Side-chain replacements in an antibody Fv modelled against carboxymuconolactone decarboxylase

The target was a carboxymuconolactone decarboxylase from Hyphomicrobiales, or possibly one domain of it, and the starting design was an antibody Fv. All structures and outcomes described here came from computation, not from experiment. Residues are numbered sequentially along each chain, not by an antibody scheme.

Target: MANPTYLRFIDNNPDSAAAFKALVAEVTKAGALDAKTKQLIFLACTAVSGYGDGLIAHIDKILAAGGTPDEIRETLAVTIPVAGVMPVLKVYDAVEDHLAKLQA

Starting design: VH: EVQLVQSGAEVKKPGESLKISCKGSGYKSKSDIWGWVRQMPGEGLEWLGIIISISSATKYSPSFQGQVTISVDKSINTAYLHWSSLKASDTAMYFCARLELLGYVKRGMDLLFDPWGQGTLVTVSS VL: EIQMTQSPSTLSASVGDRVTITCRASQSISNYLAWYQQKPGKAPKLLIYKASNLQSGVPSRFSASGSGTEFTLTISGLQPDDFATYYCQQSYGTPWAFGQGTKVEIK

Computed backbone of the complex, before any changes:
């Protein structure tokens, strides 16, 4: 599901949205880190910042890049020593439900 | 059952833009995965890319990255393949397909192409 | 990338024949391989998934086997409806590559 607040932001702020999209495109190109690794980092940051609405898009980008549910689960787990368990628990059902639903 | 119906054949000139469509019927899933496949005249099947409809996340074949854009309109259950500037070498049959996720594997998703649209013939000539 | 190579490229056969098509992967794909049938001017049709499972509605004269890097599709008692091109496809992950195809022609 697309984040409706994000869509509203880009509709109402076209110049800022264009600049933001250009930055995202640049930093997500393969480089020293491959595309999958960059998306796993985005997932971690999204989870710990409490911005759960963008989480599904990063999960799907990870999967499309050849990432696995176990890599997704491990990435979330790796954040716990630094950011605590609660950010992960708040999003955990959404993560697992999405992985299951995509298969259905 | 699920049925995919593609837009009609196109005859275009080099440099023109084109957007072809693939409309699904019977779909209500928010997690639909769509794929596009090219078949050059007399040749085999080439995977172009996929889109996961709920998030619009895409993956393109390296051979086609930057040459086409795949998009989806969830409100009308329709996927699109778009060229901003056609080349004569784009002349081919283009199929859409639903990608069925059978499970998760070591390299990501175990995806099958089923069902397929009827194909859209694109002819690009001077 | 995992490359898929089919053999033969073309096969001539008669109605009633037993034909075998081979697909080879450049690295192990376990049993994550599918087979498709395509007739001229038509969309491909899924025949086999996970190396050996017949899709619903596919005649029992079709069978398939293999794992790892070597896979076969067999048609026992070839029928007129079976003259087509056959493609394997690895479904082990991105990219979901197809073999180059095997055309089965009437002798």

The Fv sat on the target mainly through two heavy-chain loops. In CDR-H2, I52, S55 and A57 gathered around the helical target residue D60, with S55 hydrogen bonding to it. Heavy-chain A57 also met target K61, heavy-chain K59 lay against target A64, and heavy-chain I54 contacted target M1.

In CDR-H3, L101 and L102 engaged the target's C-terminal end. Heavy-chain Y104 rested against target L63, P69 and L99 and hydrogen bonded to the L99 backbone. Heavy-chain G108 made a backbone hydrogen bond with target G66, and heavy-chain M109 lay on target L63. Each design was built from and compared with the baseline, the best design up to that point.

Design 1. Heavy-chain S53A, compared with the baseline, produced about equivalent predicted binding. Neither serine nor alanine made a lasting contact with the target, so the lost hydroxyl apparently mattered little. The replacement was not kept.

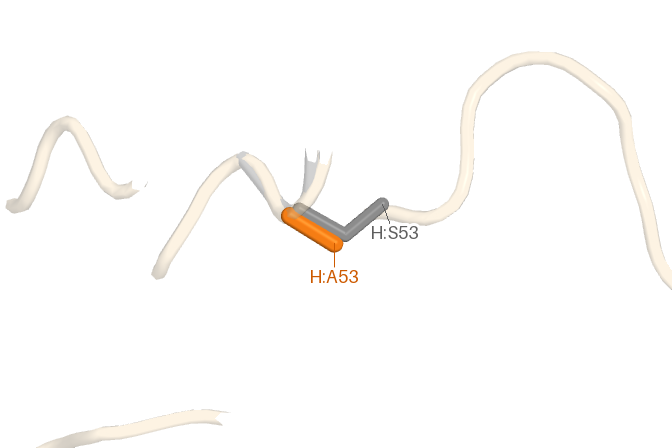
Heavy-chain S53A is shown with the old side chain gray and the new one orange; target residues, blue in these close-ups, are too distant to appear here. Only one of the repeated predictions is pictured each time, with dashes for its possible hydrogen bonds; the text goes by what most predictions agree on, which may be fewer bonds.

Design 2. The heavy-chain Y104H variant, set against the baseline, was predicted to be a far weaker binder and was discarded. Tyrosine had covered target L63, P69 and L99 while reaching the L99 backbone. With histidine, the complex could not be modelled reliably. A smaller, more polar ring probably suited this nonpolar patch poorly.

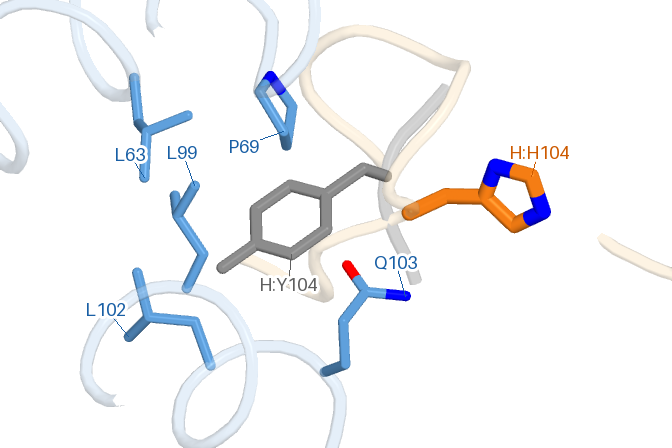
Heavy-chain Y104H is shown with target L63, P69, L99, L102 and Q103.

Design 3. Put simply, heavy-chain L101A+G103V made the modelled binder stick much less tightly, and it was dropped. Heavy-chain L101 had lain against target L102 and Q103, while heavy-chain G103 only grazed target Q103. No dependable placement emerged. Alanine removes nonpolar surface and valine restricts a backbone that glycine leaves flexible, so either could have been responsible.

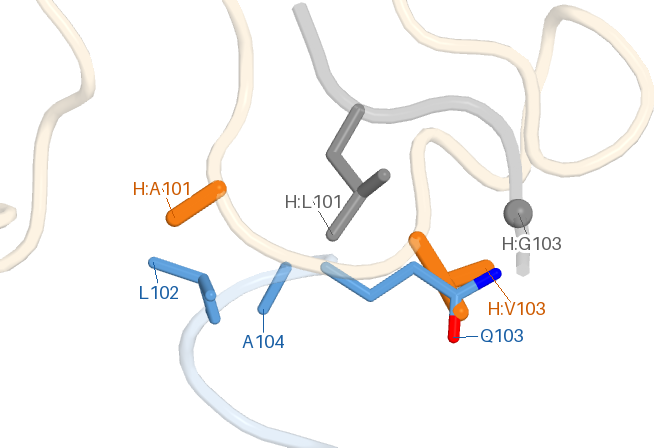
Heavy-chain L101A+G103V is overlaid on the baseline pose, with target L102, Q103 and A104.

Design 4. Carrying heavy-chain I52K+L101I, the binder was predicted to bind far worse than the baseline, which stayed in place. The original residues had touched target D60 and target L102 and Q103, respectively, but the variant's position was uncertain. Although lysine might seem a natural partner for D60, a nearby opposite charge did not rescue this pair of replacements.

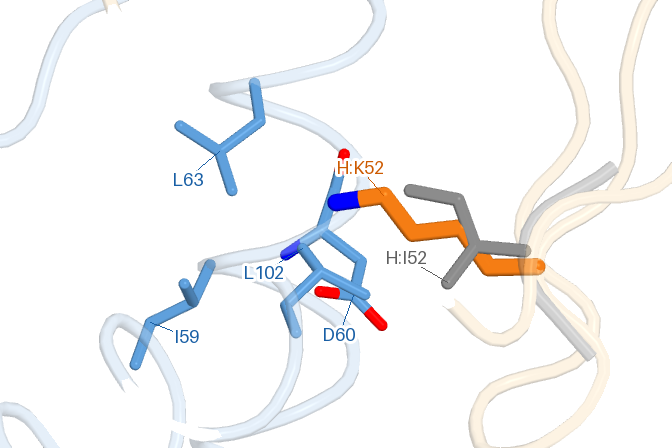
Heavy-chain I52K, from the variant overlaid on the baseline pose, is shown with target I59, D60, L63 and L102.

Design 5. For heavy-chain L101R+Y104Q, computation gave much weaker binding, and neither replacement was retained. The leucine on target L102 and the tyrosine on target L63, P69 and L99 both gave way to more polar residues, and no reliable complex resulted. Loss of hydrophobic contact was a plausible cause, though the blame could not be divided.

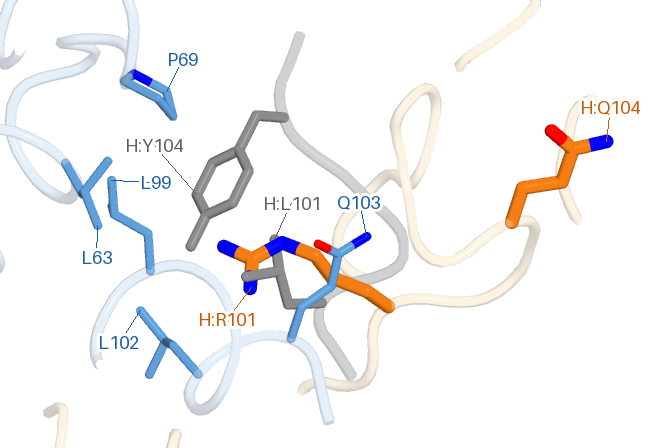
Heavy-chain L101R+Y104Q is overlaid on the baseline pose, with target L63, P69, L99, L102 and Q103.

Design 6. The predicted effect of heavy-chain K30Y+G103S was that binding became far weaker, so the baseline stood. The original residues had only brushed target K101 and Q103, which does little to explain why the variant lacked a trustworthy pose. As in design 3, heavy-chain G103 was lost, hinting that the loop's shape might depend on it.

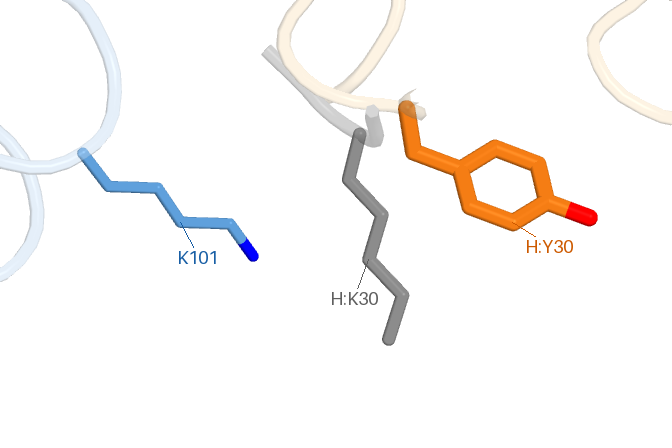
Heavy-chain K30Y, from the variant overlaid on the baseline pose, is shown with target K101.

Design 7. Heavy-chain I33V+L102Y produced much looser predicted binding than the baseline and was set aside. Heavy-chain I33 had no persistent target contact, and heavy-chain L102 bonded to target Q103 through its backbone. The variant could not be placed with confidence. Tyrosine has the same backbone groups as leucine, so any harm was probably indirect, perhaps through altered loop packing.

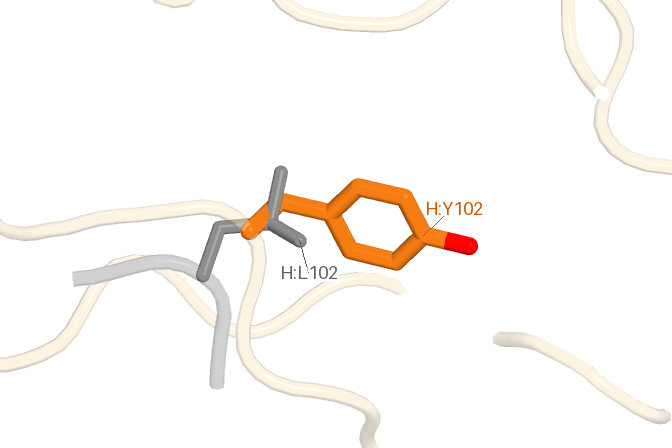
Heavy-chain L102Y is overlaid on the baseline pose, with no target residue near enough to draw.

Design 8. The heavy-chain Y104L variant was computed to be a far weaker binder than the baseline and was not kept. Leucine offered a nonpolar side chain for target L63, P69 and L99, yet gave no credible pose. Together with design 2, this suggested that neither hydrophobicity nor a small ring sufficed in place of tyrosine's broad ring and hydroxyl.

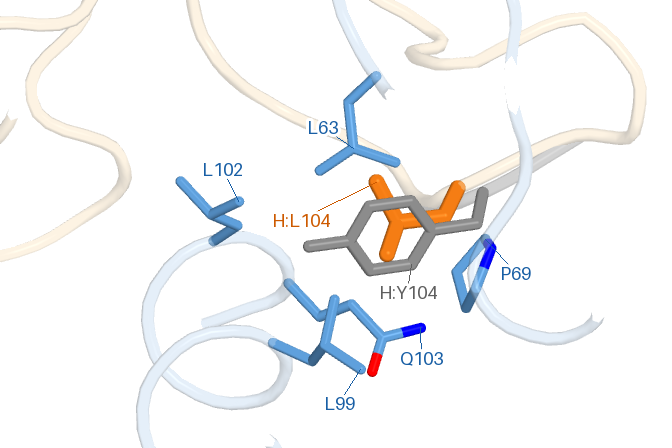
Heavy-chain Y104L is shown with target L63, P69, L99, L102 and Q103.

Design 9. Heavy-chain S31T+S55L made the binder stick much less tightly in the prediction, leaving the baseline unchanged. Heavy-chain S31 had skimmed target L102, whereas heavy-chain S55 lay against target A57 and hydrogen bonded to target D60. The variant's placement was unresolved. Leucine is bulkier and cannot make that side-chain bond, making it the likelier, though unproven, cause.

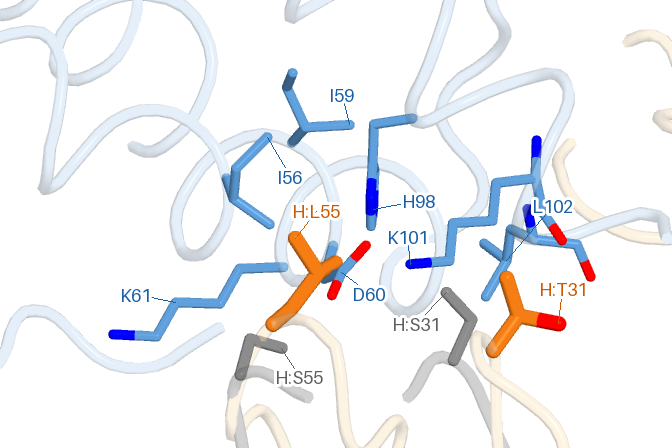
Heavy-chain S31T+S55L is overlaid on the baseline pose, with target I56, I59, D60, K61, H98, K101 and L102.

Design 10. Carrying heavy-chain V105T + light-chain T94V, the binder was predicted to bind better, and it became the baseline. Before and after, heavy-chain residue 105 only grazed target T68, and light-chain residue 94 only grazed target A64, A65 and G66. Both replacements changed polarity while preserving shape. Heavy-chain Y104 actually lost its packing against target L99, so the contacts did not explain the gain.

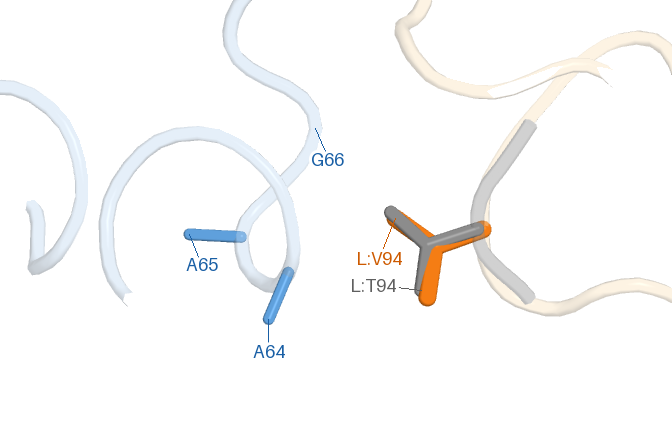
Light-chain T94V is shown with target A64, A65 and G66.

Design 11. For light-chain S91L, the computed result was much weaker binding, and the serine was retained. It had made no regular target contact, yet with leucine no convincing complex formed. The contacts offered no explanation, although a larger residue in CDR-L3 might have crowded the neighboring CDR-H3.

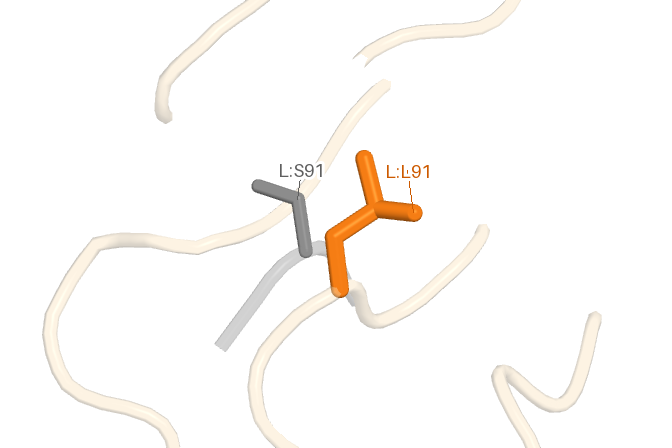
Light-chain S91L is overlaid on the baseline pose, with no target residue near enough to draw.

Design 12. The predicted effect of heavy-chain D110Y was stronger binding, and this design became the baseline. Neither aspartate nor tyrosine held a contact with the target, but heavy-chain L101 gained a backbone-to-backbone hydrogen bond with target A104. Exchanging a charge for an aromatic ring may have settled CDR-H3 into a better position against the target's tail.

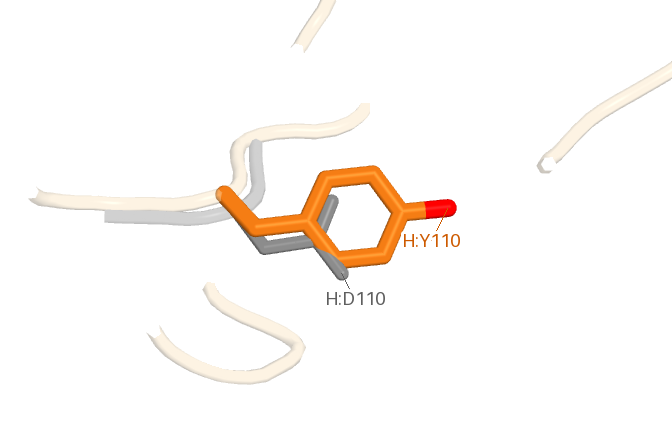
Heavy-chain D110Y is shown, with no target residue near enough to draw.

Design 13. Heavy-chain S31P+Y104F produced looser predicted binding than the baseline and was rejected. By this stage, heavy-chain S31 lay against target K101 and L102 and hydrogen bonded to the K101 backbone; proline kept none of this. Phenylalanine still covered target L63 and P69, but the backbone bond from heavy-chain L102 to target Q103 disappeared. The lost polar contacts could account for the decline, without showing which replacement mattered more.

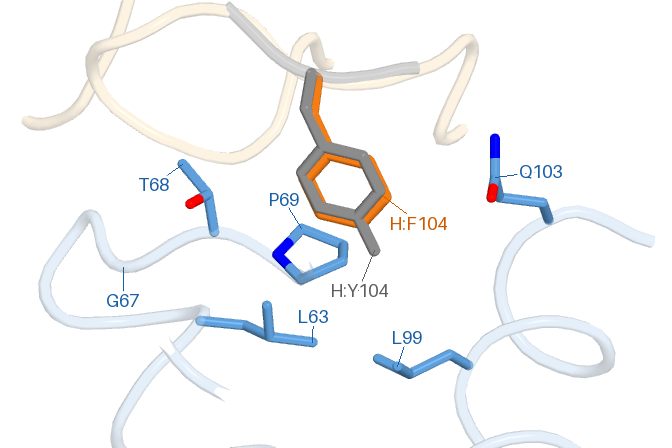
Heavy-chain Y104F is shown with target L63, G67, T68, P69, L99 and Q103.

Design 14. The heavy-chain A57F+G103Y variant was predicted to be a far weaker binder than the baseline and went no further. Alanine had fitted against target D60 and K61, and glycine had just reached target Q103. With large rings at both positions, the Fv found no reliable placement. Crowding at either site was a reasonable inference.

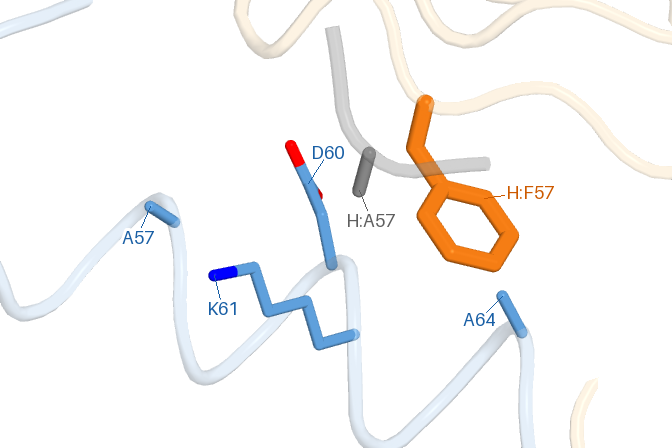
Heavy-chain A57F is shown with target A57, D60, K61 and A64.

Design 15. Heavy-chain G103S+M109F made the modelled binder stick far less tightly, so the baseline remained. Methionine had rested on target L63 and glycine at the edge of target Q103, but the new complex was too uncertain to interpret. A rigid ring may have fitted worse than flexible methionine, although the loss of glycine again confounded the result.

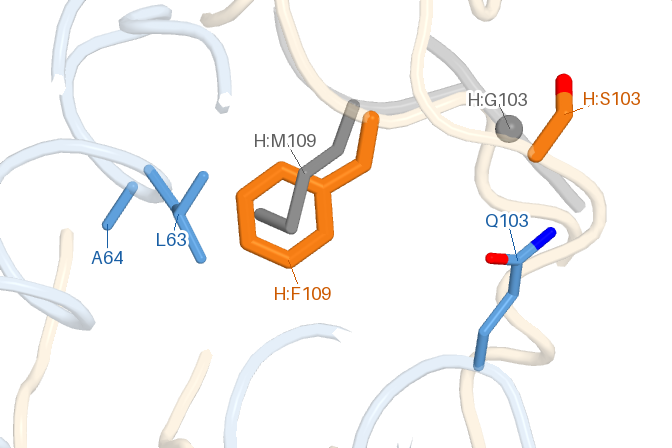
Heavy-chain G103S+M109F is shown with target L63, A64 and Q103.

Design 16. Carrying heavy-chain I54R + light-chain V94A, the binder was predicted to bind better and became the baseline. The isoleucine had by then rested on target H98. Arginine lay along target I56, D60, H98 and L102, formed a salt bridge with D60 and hydrogen bonded to the H98 backbone. Heavy-chain I33 and I52 gained contact with target L102, while heavy-chain S55 lost contact with target A57, and light-chain residue 94 lost its faint hold on target A64 to G66. Arginine's reach and charge probably drove the gain, though it was not tested alone.

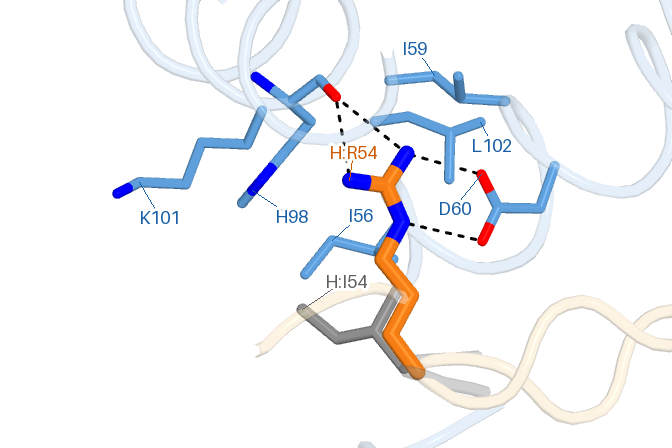
Heavy-chain I54R is shown with target I56, I59, D60, H98, K101 and L102.

Design 17. For heavy-chain T105S+M109F, computation gave much weaker binding, and both replacements were discarded. Threonine had scarcely met target T68, while methionine lay on target L63. As in design 15, the model could not settle on a pose. The shared M109F was the natural suspect, but it had a companion both times.

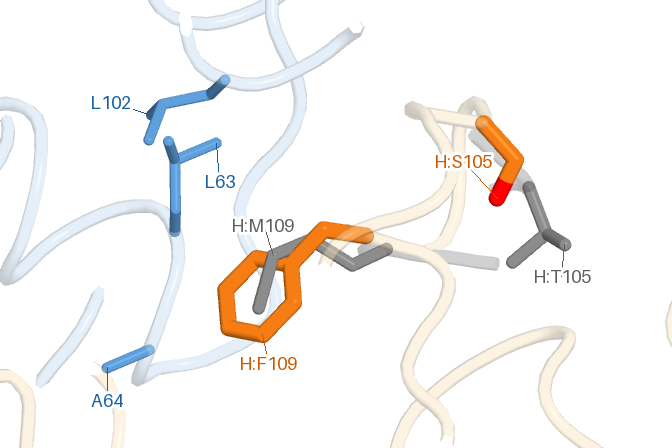
Heavy-chain T105S+M109F is shown with target L63, A64 and L102.

Design 18. The predicted effect of heavy-chain R54I+Y104F was far weaker binding, and the baseline was kept. Isoleucine only brushed target M1, D60, H98 and K101, giving up arginine's salt bridge and hydrogen bond, and heavy-chain I33 and I52 lost target L102. Phenylalanine still covered target L63 and P69 and also met Q103. The lost contacts pointed to arginine's removal, although Y104F may have contributed.

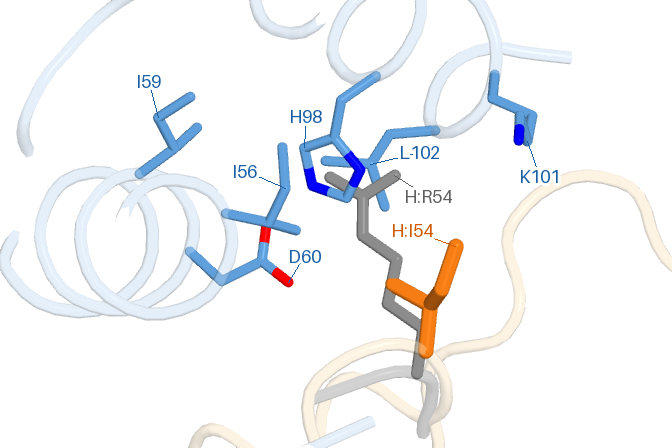
Heavy-chain R54I is shown with target I56, I59, D60, H98, K101 and L102.

Design 16 was the best overall, carrying heavy-chain I54R+V105T+D110Y and light-chain T94A relative to the start. It was predicted to bind far better than the starting design, with moderate confidence in the modelled interface.

Final design: VH: EVQLVQSGAEVKKPGESLKISCKGSGYKSKSDIWGWVRQMPGEGLEWLGIIISRSSATKYSPSFQGQVTISVDKSINTAYLHWSSLKASDTAMYFCARLELLGYTKRGMYLLFDPWGQGTLVTVSS VL: EIQMTQSPSTLSASVGDRVTITCRASQSISNYLAWYQQKPGKAPKLLIYKASNLQSGVPSRFSASGSGTEFTLTISGLQPDDFATYYCQQSYGAPWAFGQGTKVEIK

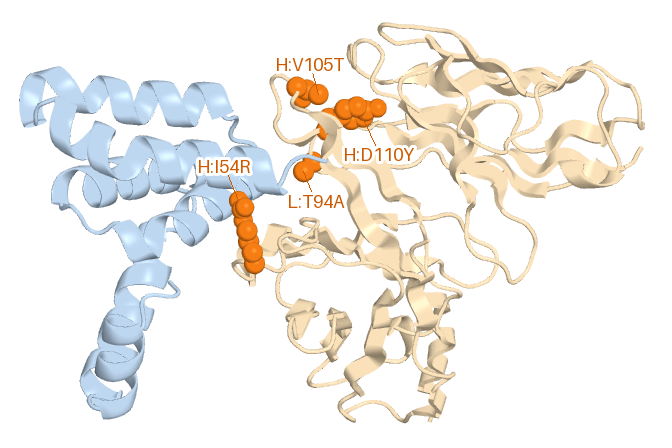
The final complex is shown with the target pale blue, the binder pale orange and the side chains that differ from the start as orange spheres.

For this target, the predictions favored an interface carried by heavy-chain CDR-H2 and CDR-H3. Around target D60, they favored a long, positive arginine at heavy-chain 54 that also reached the target H98 backbone, with a small hydrogen-bonding serine at 55 and a compact alanine at 57. Target L102 was best served by nonpolar contact from heavy-chain I33, I52 and L101, and target Q103 and A104 by bonds to the CDR-H3 backbone. The patch at target L63 and P69 favored tyrosine at heavy-chain 104, with flexible M109 alongside. Away from the contact surface, tyrosine was preferred to aspartate at heavy-chain 110.

The clearest things to avoid were histidine or leucine at heavy-chain 104 and leucine at light-chain 91. Every design that replaced heavy-chain L101, G103 or M109, or added bulk at heavy-chain 55 or 57, also had much weaker predicted binding. Those replacements always came in pairs, so the predictions favored leaving these positions alone without establishing that each was essential.